Scientist: The starting design is a 66-residue minibinder against an Asp23/Gls24 family envelope stress response protein from Microbacteriaceae, possibly just one domain of it.

Target: MNTEPESFHGRNRVSAKALSRVVSAITADSLGVAAKDVAVDLADDNGLLGVKASTPIRVRPLGRDQRSVLDRAADTQNVIRDRMLDLTGSSVGSVSVRLTAARTSTEGRTR

Starting binder: SWNEATRRAFRELLRILEYIVEADDDDDDEKEEIFRMLLNQMRGKLSPRQLEIAIRRFRELLRARR

Backbone model:
């Protein structure tokens, strides 16, 4: 009757909540934000783990990392896939990272 | 190489623990469940000493948050 926990391929009895917490931690670390600011939705993606993350991104005005925000989001999708497999054993299918805000420590005149 | 991959996995685990513990909404039981899941997956990738360090670090982080 209830097969939701077992429909995630190869995952023992790990809760979707536990997996979402790991995704939010990975995302926060990758984008320079707090894990609590990352919203994660997990779904079945044809037997694989589907991941949607909605999150701010930290932008450093001095530009030591010169990648565009789109490049950083795309890199984070790969980081999520690689690290979820490594840390949790989960095979991730689709990953989407949706940027909700760009954060800087100062935007000049606005305080 | 095997030693480099092990060292990276250990470092990644420790970094994730900080984020997991710092996330509010709580609940020490849920944080412990996440940690157990991670340890079960990492057991074959880390040395026994690295596992002990991770367990001690997790407990220290939880204690500091209370």
């Amino acid at each position: 009757m209830n097969t939701e926990p077992e429909s995630f391929h190869g995952r023992n009895r790990v809760s979707a909540k536990a997996l979402s917490r790991v995704v939010s931690a990975i995302t926060a670390d990758s984008l320079g934000v707090a894990a609590k600011d990352v919203a994660v939705d997990l779904a079945d993606d044809n037997g694989l783990l589907g991941v949607k993350a909605s999150t701010p991104i930290r932008v450093r005005p001095l530009g030591r990392d010169q990648r565009s925000v789109l490049d950083r989001a795309a890199d984070t999708q790969n980081v999520i896939r690689d690290r979820m497999l490594d840390l949790t054993g989960s095979s991730v299918g689709s990953v989407s990272v949706r940027l909700t805000a760009a954060r800087t420590s100062t935007e000049g005149r606005t305080r | 190489s095997w030693n480099e991959a092990t060292r990276r996995a250990f470092r990644e685990l420790l970094r994730i623990l900080e984020y997991i513990v710092e996330a509010d909404d709580d609940d020490d039981d849920e944080k412990e469940e996440i940690f157990r899941m991670l340890l079960n997956q990492m057991r074959g990738k880390l040395s026994p000493r690295q596992l002990e360090i991770a367990i001690r670090r997790f407990r220290e982080l939880l204690r500091a948050r209370r």

How does it sit?

Colleague: Every structure and outcome here is a computed prediction, not a measurement. Two binder helices lie against a largely helical patch. On the first, Ile16 packs on the target's Ala25 and Ile26, and Tyr19 covers Ala25, Ala28 and Ala35 while hydrogen bonding to Asp29. On the second, Ile34 meets the target's Ala18 and Arg21, Met37 meets Ala18, Leu19 and Thr88, and Leu38, Gln41 and Met42 gather around Leu87. Salt bridges link binder Glu12, Arg15, Glu30 and Lys45 to target Arg83, Asp29, Lys17 and Asp86, respectively.

Scientist: Taking that as the template, what does the binder mutation R15F do?

Colleague: The mutant ranks far worse. Arg15 packs against the target's Asp29 and pairs with its charge, whereas phenylalanine finds no steady contact. Binder Tyr19 also shifts, leaving target Ala35 and touching Arg109. An uncharged ring is probably a poor partner for that carboxylate.

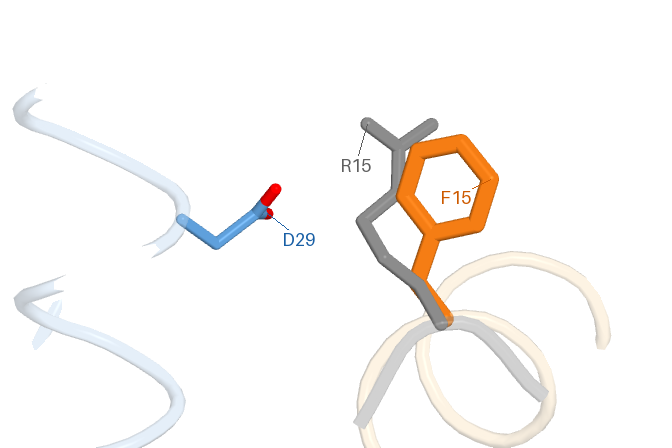
R15F beside target Asp29, with the old side chain gray, the new one orange and target residues blue. Only one of the repeated predictions is pictured each time, with dashes for its possible hydrogen bonds; only those that persist from model to model count as bonds in the text.

Scientist: What about L38E/Q41I/K45V, on the second helix?

Colleague: Predicted affinity decreases sharply, and the binder has no reliable placement. The template uses these positions to grip the target from Asp86 to Gly89. Putting a charge where Leu38 meets hydrophobic target Leu87 could be costly, but the three effects cannot be separated.

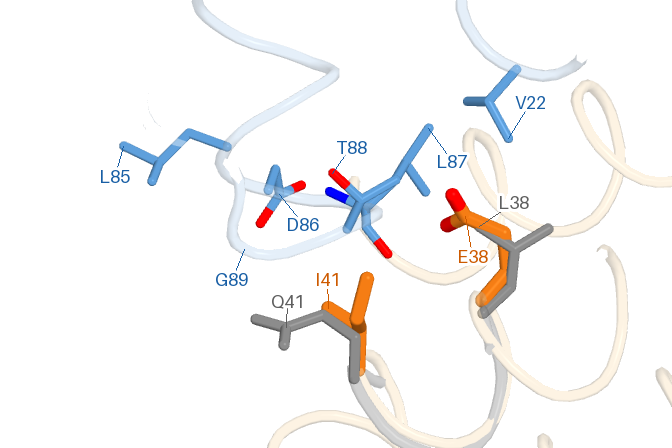
Q41I and L38E laid onto the template's pose, near target Val22 and Leu85 through Gly89.

Scientist: And I16M/Q41T/K45H?

Colleague: The modelled interface deteriorates badly. Binder Met16 keeps target Ala25 but loses Ile26. Thr41 hydrogen bonds to the backbone of target Leu87 and Thr88 but misses Gly89, and His45 no longer holds Asp86. The new hydrogen bonds apparently cannot offset losses on both helices.

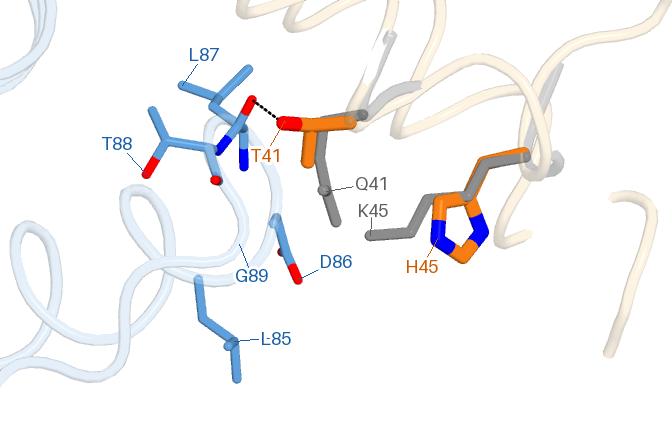
Q41T and K45H beside target Leu85 through Gly89.

Scientist: How does D26P/I34D/Q41I fare?

Colleague: It is predicted to be very harmful, leaving the binding arrangement uncertain. Binder Asp26, in the loop, only grazes target Arg21, while Ile34 packs on Ala18 and Arg21. Aspartate there would remove hydrophobic surface, though the proline or the replacement of Gln41 may also contribute.

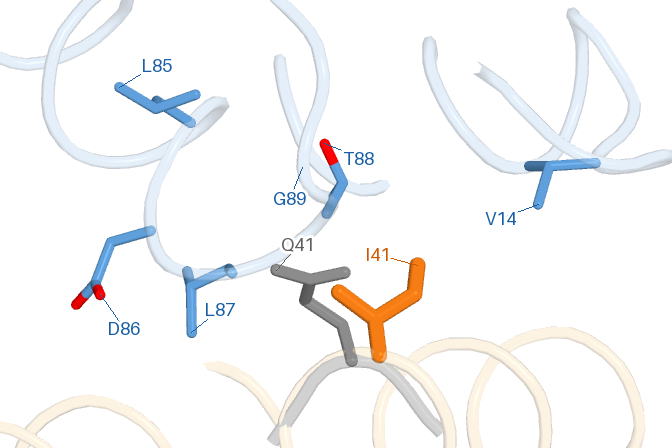
Q41I laid onto the template's pose, with target Val14 and Leu85 through Gly89.

Scientist: What happens with L13I/Y19F/A23V?

Colleague: That ranks worse. Binder Phe19 keeps tyrosine's packing but has no hydroxyl to bond with target Asp29. Val23 now rests on target Arg21, while Ile13 loses leucine's faint touch on Leu87. The missing hydrogen bond is one plausible cause, though packing on target Leu19 and Gly89 also slips.

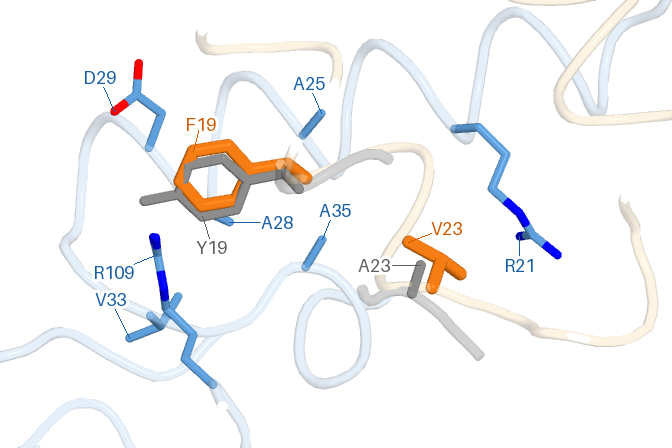
Y19F and A23V with target residues including Arg21, Ala25, Ala28, Asp29 and Ala35.

Scientist: Next, M37F?

Colleague: It is predicted to be neutral. The ring keeps methionine's contacts with target Ala18, Leu19 and Thr88 and adds Ser15. Binder Leu38 gains target Val22, but Gln41 lets go of Leu87 and Gly89. The site seems to accept either hydrophobic side chain, and the template keeps methionine.

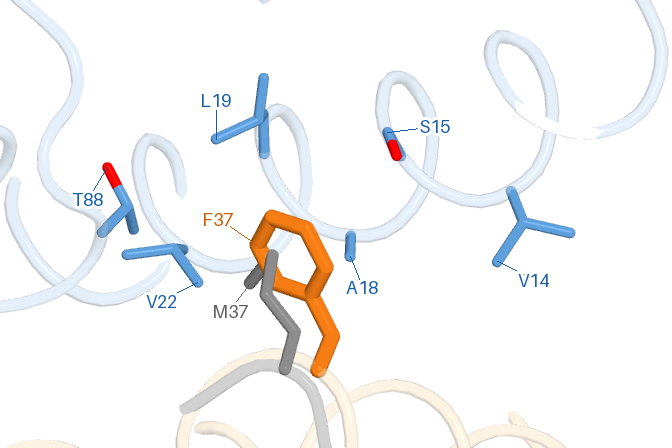
M37F among target Val14, Ser15, Ala18, Leu19, Val22 and Thr88.

Scientist: What do the predictions make of I16F/A23G/Q41M?

Colleague: The mutant ranks much worse and settles into no dependable pose. Phenylalanine might crowd the spot where binder Ile16 meets target Ala25 and Ile26, glycine could loosen the loop, and methionine lacks Gln41's polar amide. None is singled out.

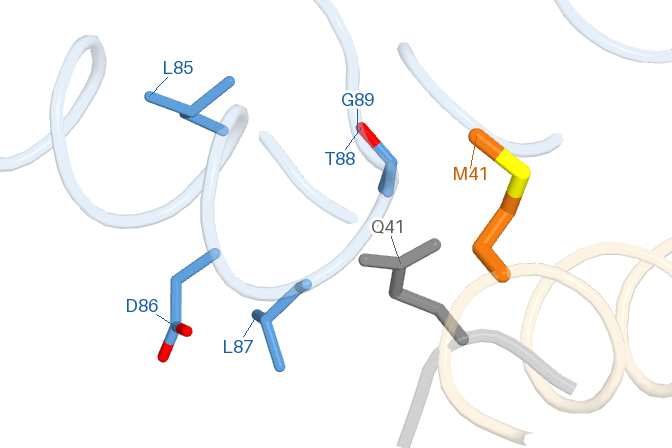
Q41M beside target Leu85 through Gly89.

Scientist: And L38Y?

Colleague: This mutation is predicted to be strongly deleterious. Binder Leu38 packs on target Leu87, and with tyrosine the complex cannot be modelled with confidence. I infer that this spot suits leucine's size and shape, and has trouble accommodating a larger ring with a polar tip.

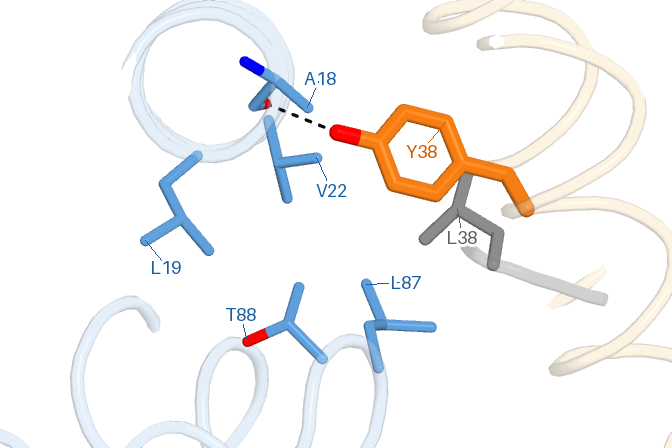
L38Y among target Ala18, Leu19, Val22, Leu87 and Thr88.

Scientist: Where does R15Y/I34Q/K45Y land?

Colleague: Far below the template: predicted affinity decreases steeply, with no trustworthy pose. The mutations remove the charges that pair with target Asp29 and Asp86, and put a polar group against Ala18. Losing Arg15 might suffice, judging by R15F, but that is an inference.

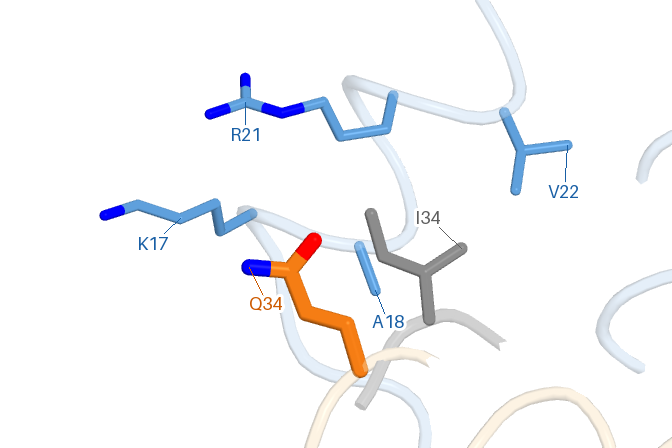
I34Q beside target Lys17, Ala18, Arg21 and Val22.

Scientist: What about K45L by itself?

Colleague: It is predicted to be harmless, though no gain. Binder Lys45 forms a salt bridge with target Asp86 and hydrogen bonds to its backbone, while leucine merely brushes it. That pairing therefore looks dispensable, so its loss alone probably does not explain the earlier mutants that changed position 45. Lysine stays.

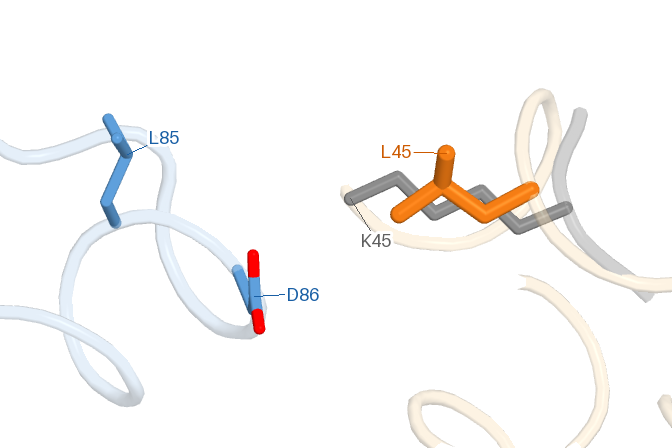
K45L beside target Leu85 and Asp86.

Scientist: How about Y19H/Q41R/K45R?

Colleague: Predicted affinity is essentially unchanged, and so is the template. Binder His19 still covers target Ala25, Ala28 and Asp29, without tyrosine's hydrogen bond or its reach to Ala35. Arg41 keeps glutamine's packing and bonds to the backbone of target Leu85, while Arg45 maintains the hold on Asp86. Gains and losses may cancel.

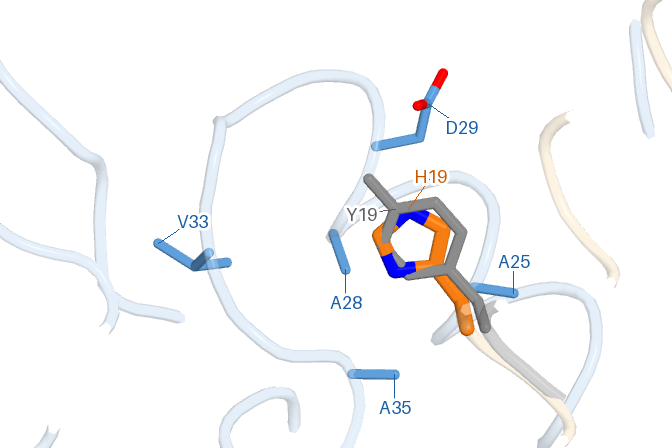
Y19H with target Ala25, Ala28, Asp29, Val33 and Ala35.

Scientist: Does N40Y change anything?

Colleague: The mutant ranks about the same and is not kept. Neither asparagine nor tyrosine makes lasting contact with the target, so the ring seems to add nothing. Some packing elsewhere lapses, including binder Met37 on target Leu19, at no evident cost.

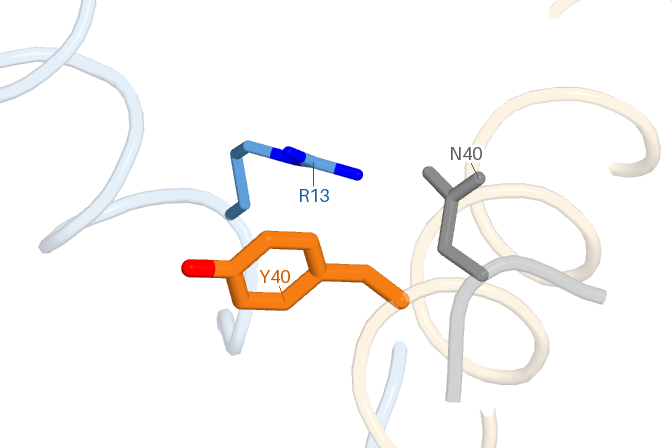
N40Y with target Arg13.

Scientist: And E12L/Y19H/K45R?

Colleague: The modelled interface improves, and this becomes the template. Binder Leu12 gives up glutamate's salt bridge with target Arg83, but still packs on that residue and now reaches Leu87. His19 and Arg45 behave much as in the previous mutant carrying them, and Leu38 gains target Val22. Extra hydrophobic cover around Leu87 is an attractive explanation, but the earlier mutant also had Q41R, so the effect of E12L is not isolated.

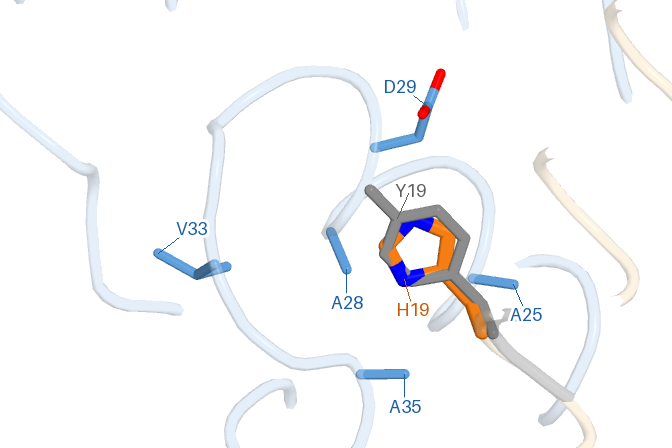
Y19H near target Ala25, Ala28, Asp29, Val33 and Ala35.

Scientist: On that template, what does D26N/E33Q/L38V do?

Colleague: Predicted affinity decreases. Binder Asp26 has a salt bridge with target Arg21 in this template, which asparagine reduces to a hydrogen bond and packing. Gln33 loses glutamate's contact with target Val14, and the shorter Val38 keeps Leu87 but misses Val22. Any of these could contribute.

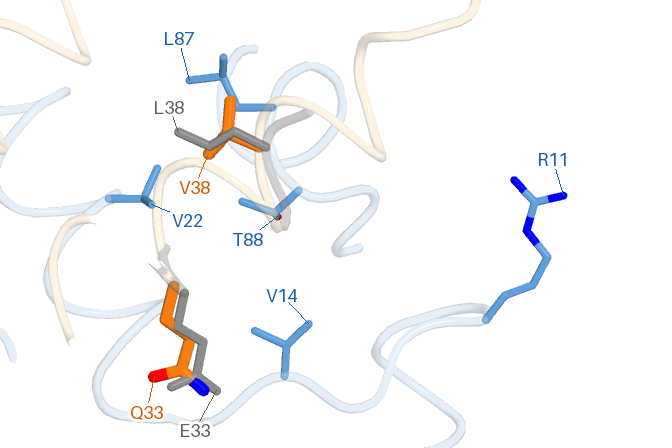
L38V and E33Q with target Arg11, Val14, Val22, Leu87 and Thr88.

Scientist: What about A23R, in the loop?

Colleague: It is predicted to be beneficial and is carried forward. Binder Ala23 has no steady contact, whereas arginine packs on target Arg21 and Lys36 and hydrogen bonds to Ser24 and the backbone of Ala35. Its reach and hydrogen bond donors apparently outweigh having a like charge close to Arg21. The binder's nearby Asp24 and Asp26 may soften that repulsion.

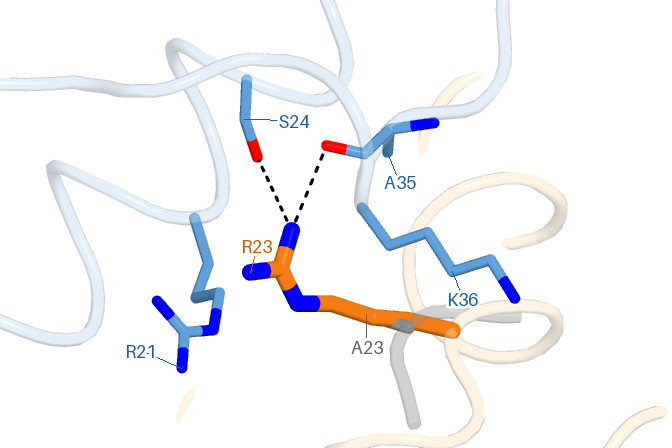
A23R among target Arg21, Ser24, Ala35 and Lys36.

Scientist: How does A5R/D24P/N40W compare?

Colleague: Together they are predicted to be neutral, so the template stands. Binder positions 5 and 40 have no stable target contact before or after. Pro24 trades aspartate's salt bridge with target Lys36 for packing on the same residue, which suggests that this charge pair is replaceable.

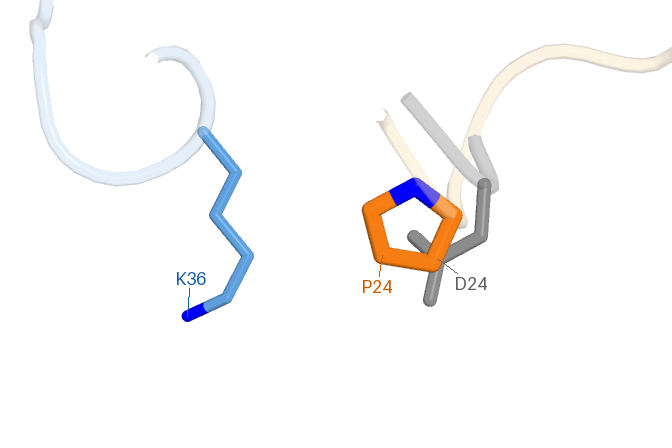
D24P beside target Lys36.

Scientist: And M37F on the present template?

Colleague: It again ranks about level. Phenylalanine adds target Ser15 to methionine's contacts with Ala18 and Leu19, but binder Gln41 loses target Leu87 and Arg45 loses its salt bridge with Asp86. The larger ring seems to redistribute contacts without a net gain, so methionine remains.

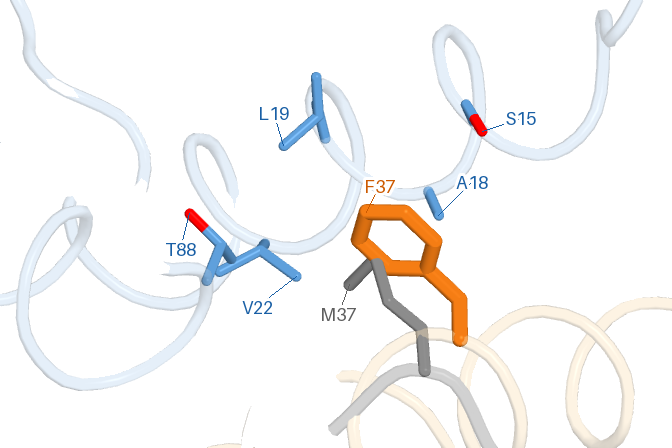
M37F with target Ser15, Ala18, Leu19, Val22 and Thr88.

Scientist: Which design comes out best overall?

Colleague: The one carrying E12L/Y19H/A23R/K45R. It ranks better than the start and has a confidently predicted interface, in which binder His19 also hydrogen bonds to target Asp29.

Final binder: SWNEATRRAFRLLLRILEHIVERDDDDDDEKEEIFRMLLNQMRGRLSPRQLEIAIRRFRELLRARR

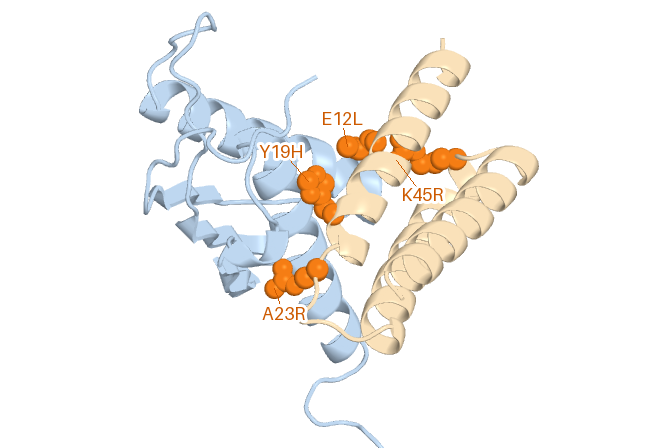
The final complex, with the target pale blue, the binder pale orange and side chains that differ from the start as orange spheres.

Scientist: So what does this target want from a binder?

Colleague: The predictions favor a hydrophobic center with polar partners around it. Binder Leu12, Leu13, Ile16, Leu38 and Met42 surround target Leu87, with Ile16 also covering Ala25 and Ile26, and Leu38 reaching Val22. Ile34 and either methionine or phenylalanine at 37 cover target Ala18. Around that center, they favor Arg15 against target Asp29, histidine or tyrosine at 19, and arginine at 23 reaching Ser24 and Ala35. Position 41 appears to suit a long polar side chain, glutamine or arginine, while 45 accepts leucine as well as a positive charge, and 5 and 40 offer little.

The clearest things to avoid are phenylalanine at 15 and tyrosine at 38, each predicted to be very harmful alone. Polar residues at 34, larger replacements at 16, and acidic or shorter ones at 38 also look unfavorable, though that evidence comes only from combined mutations.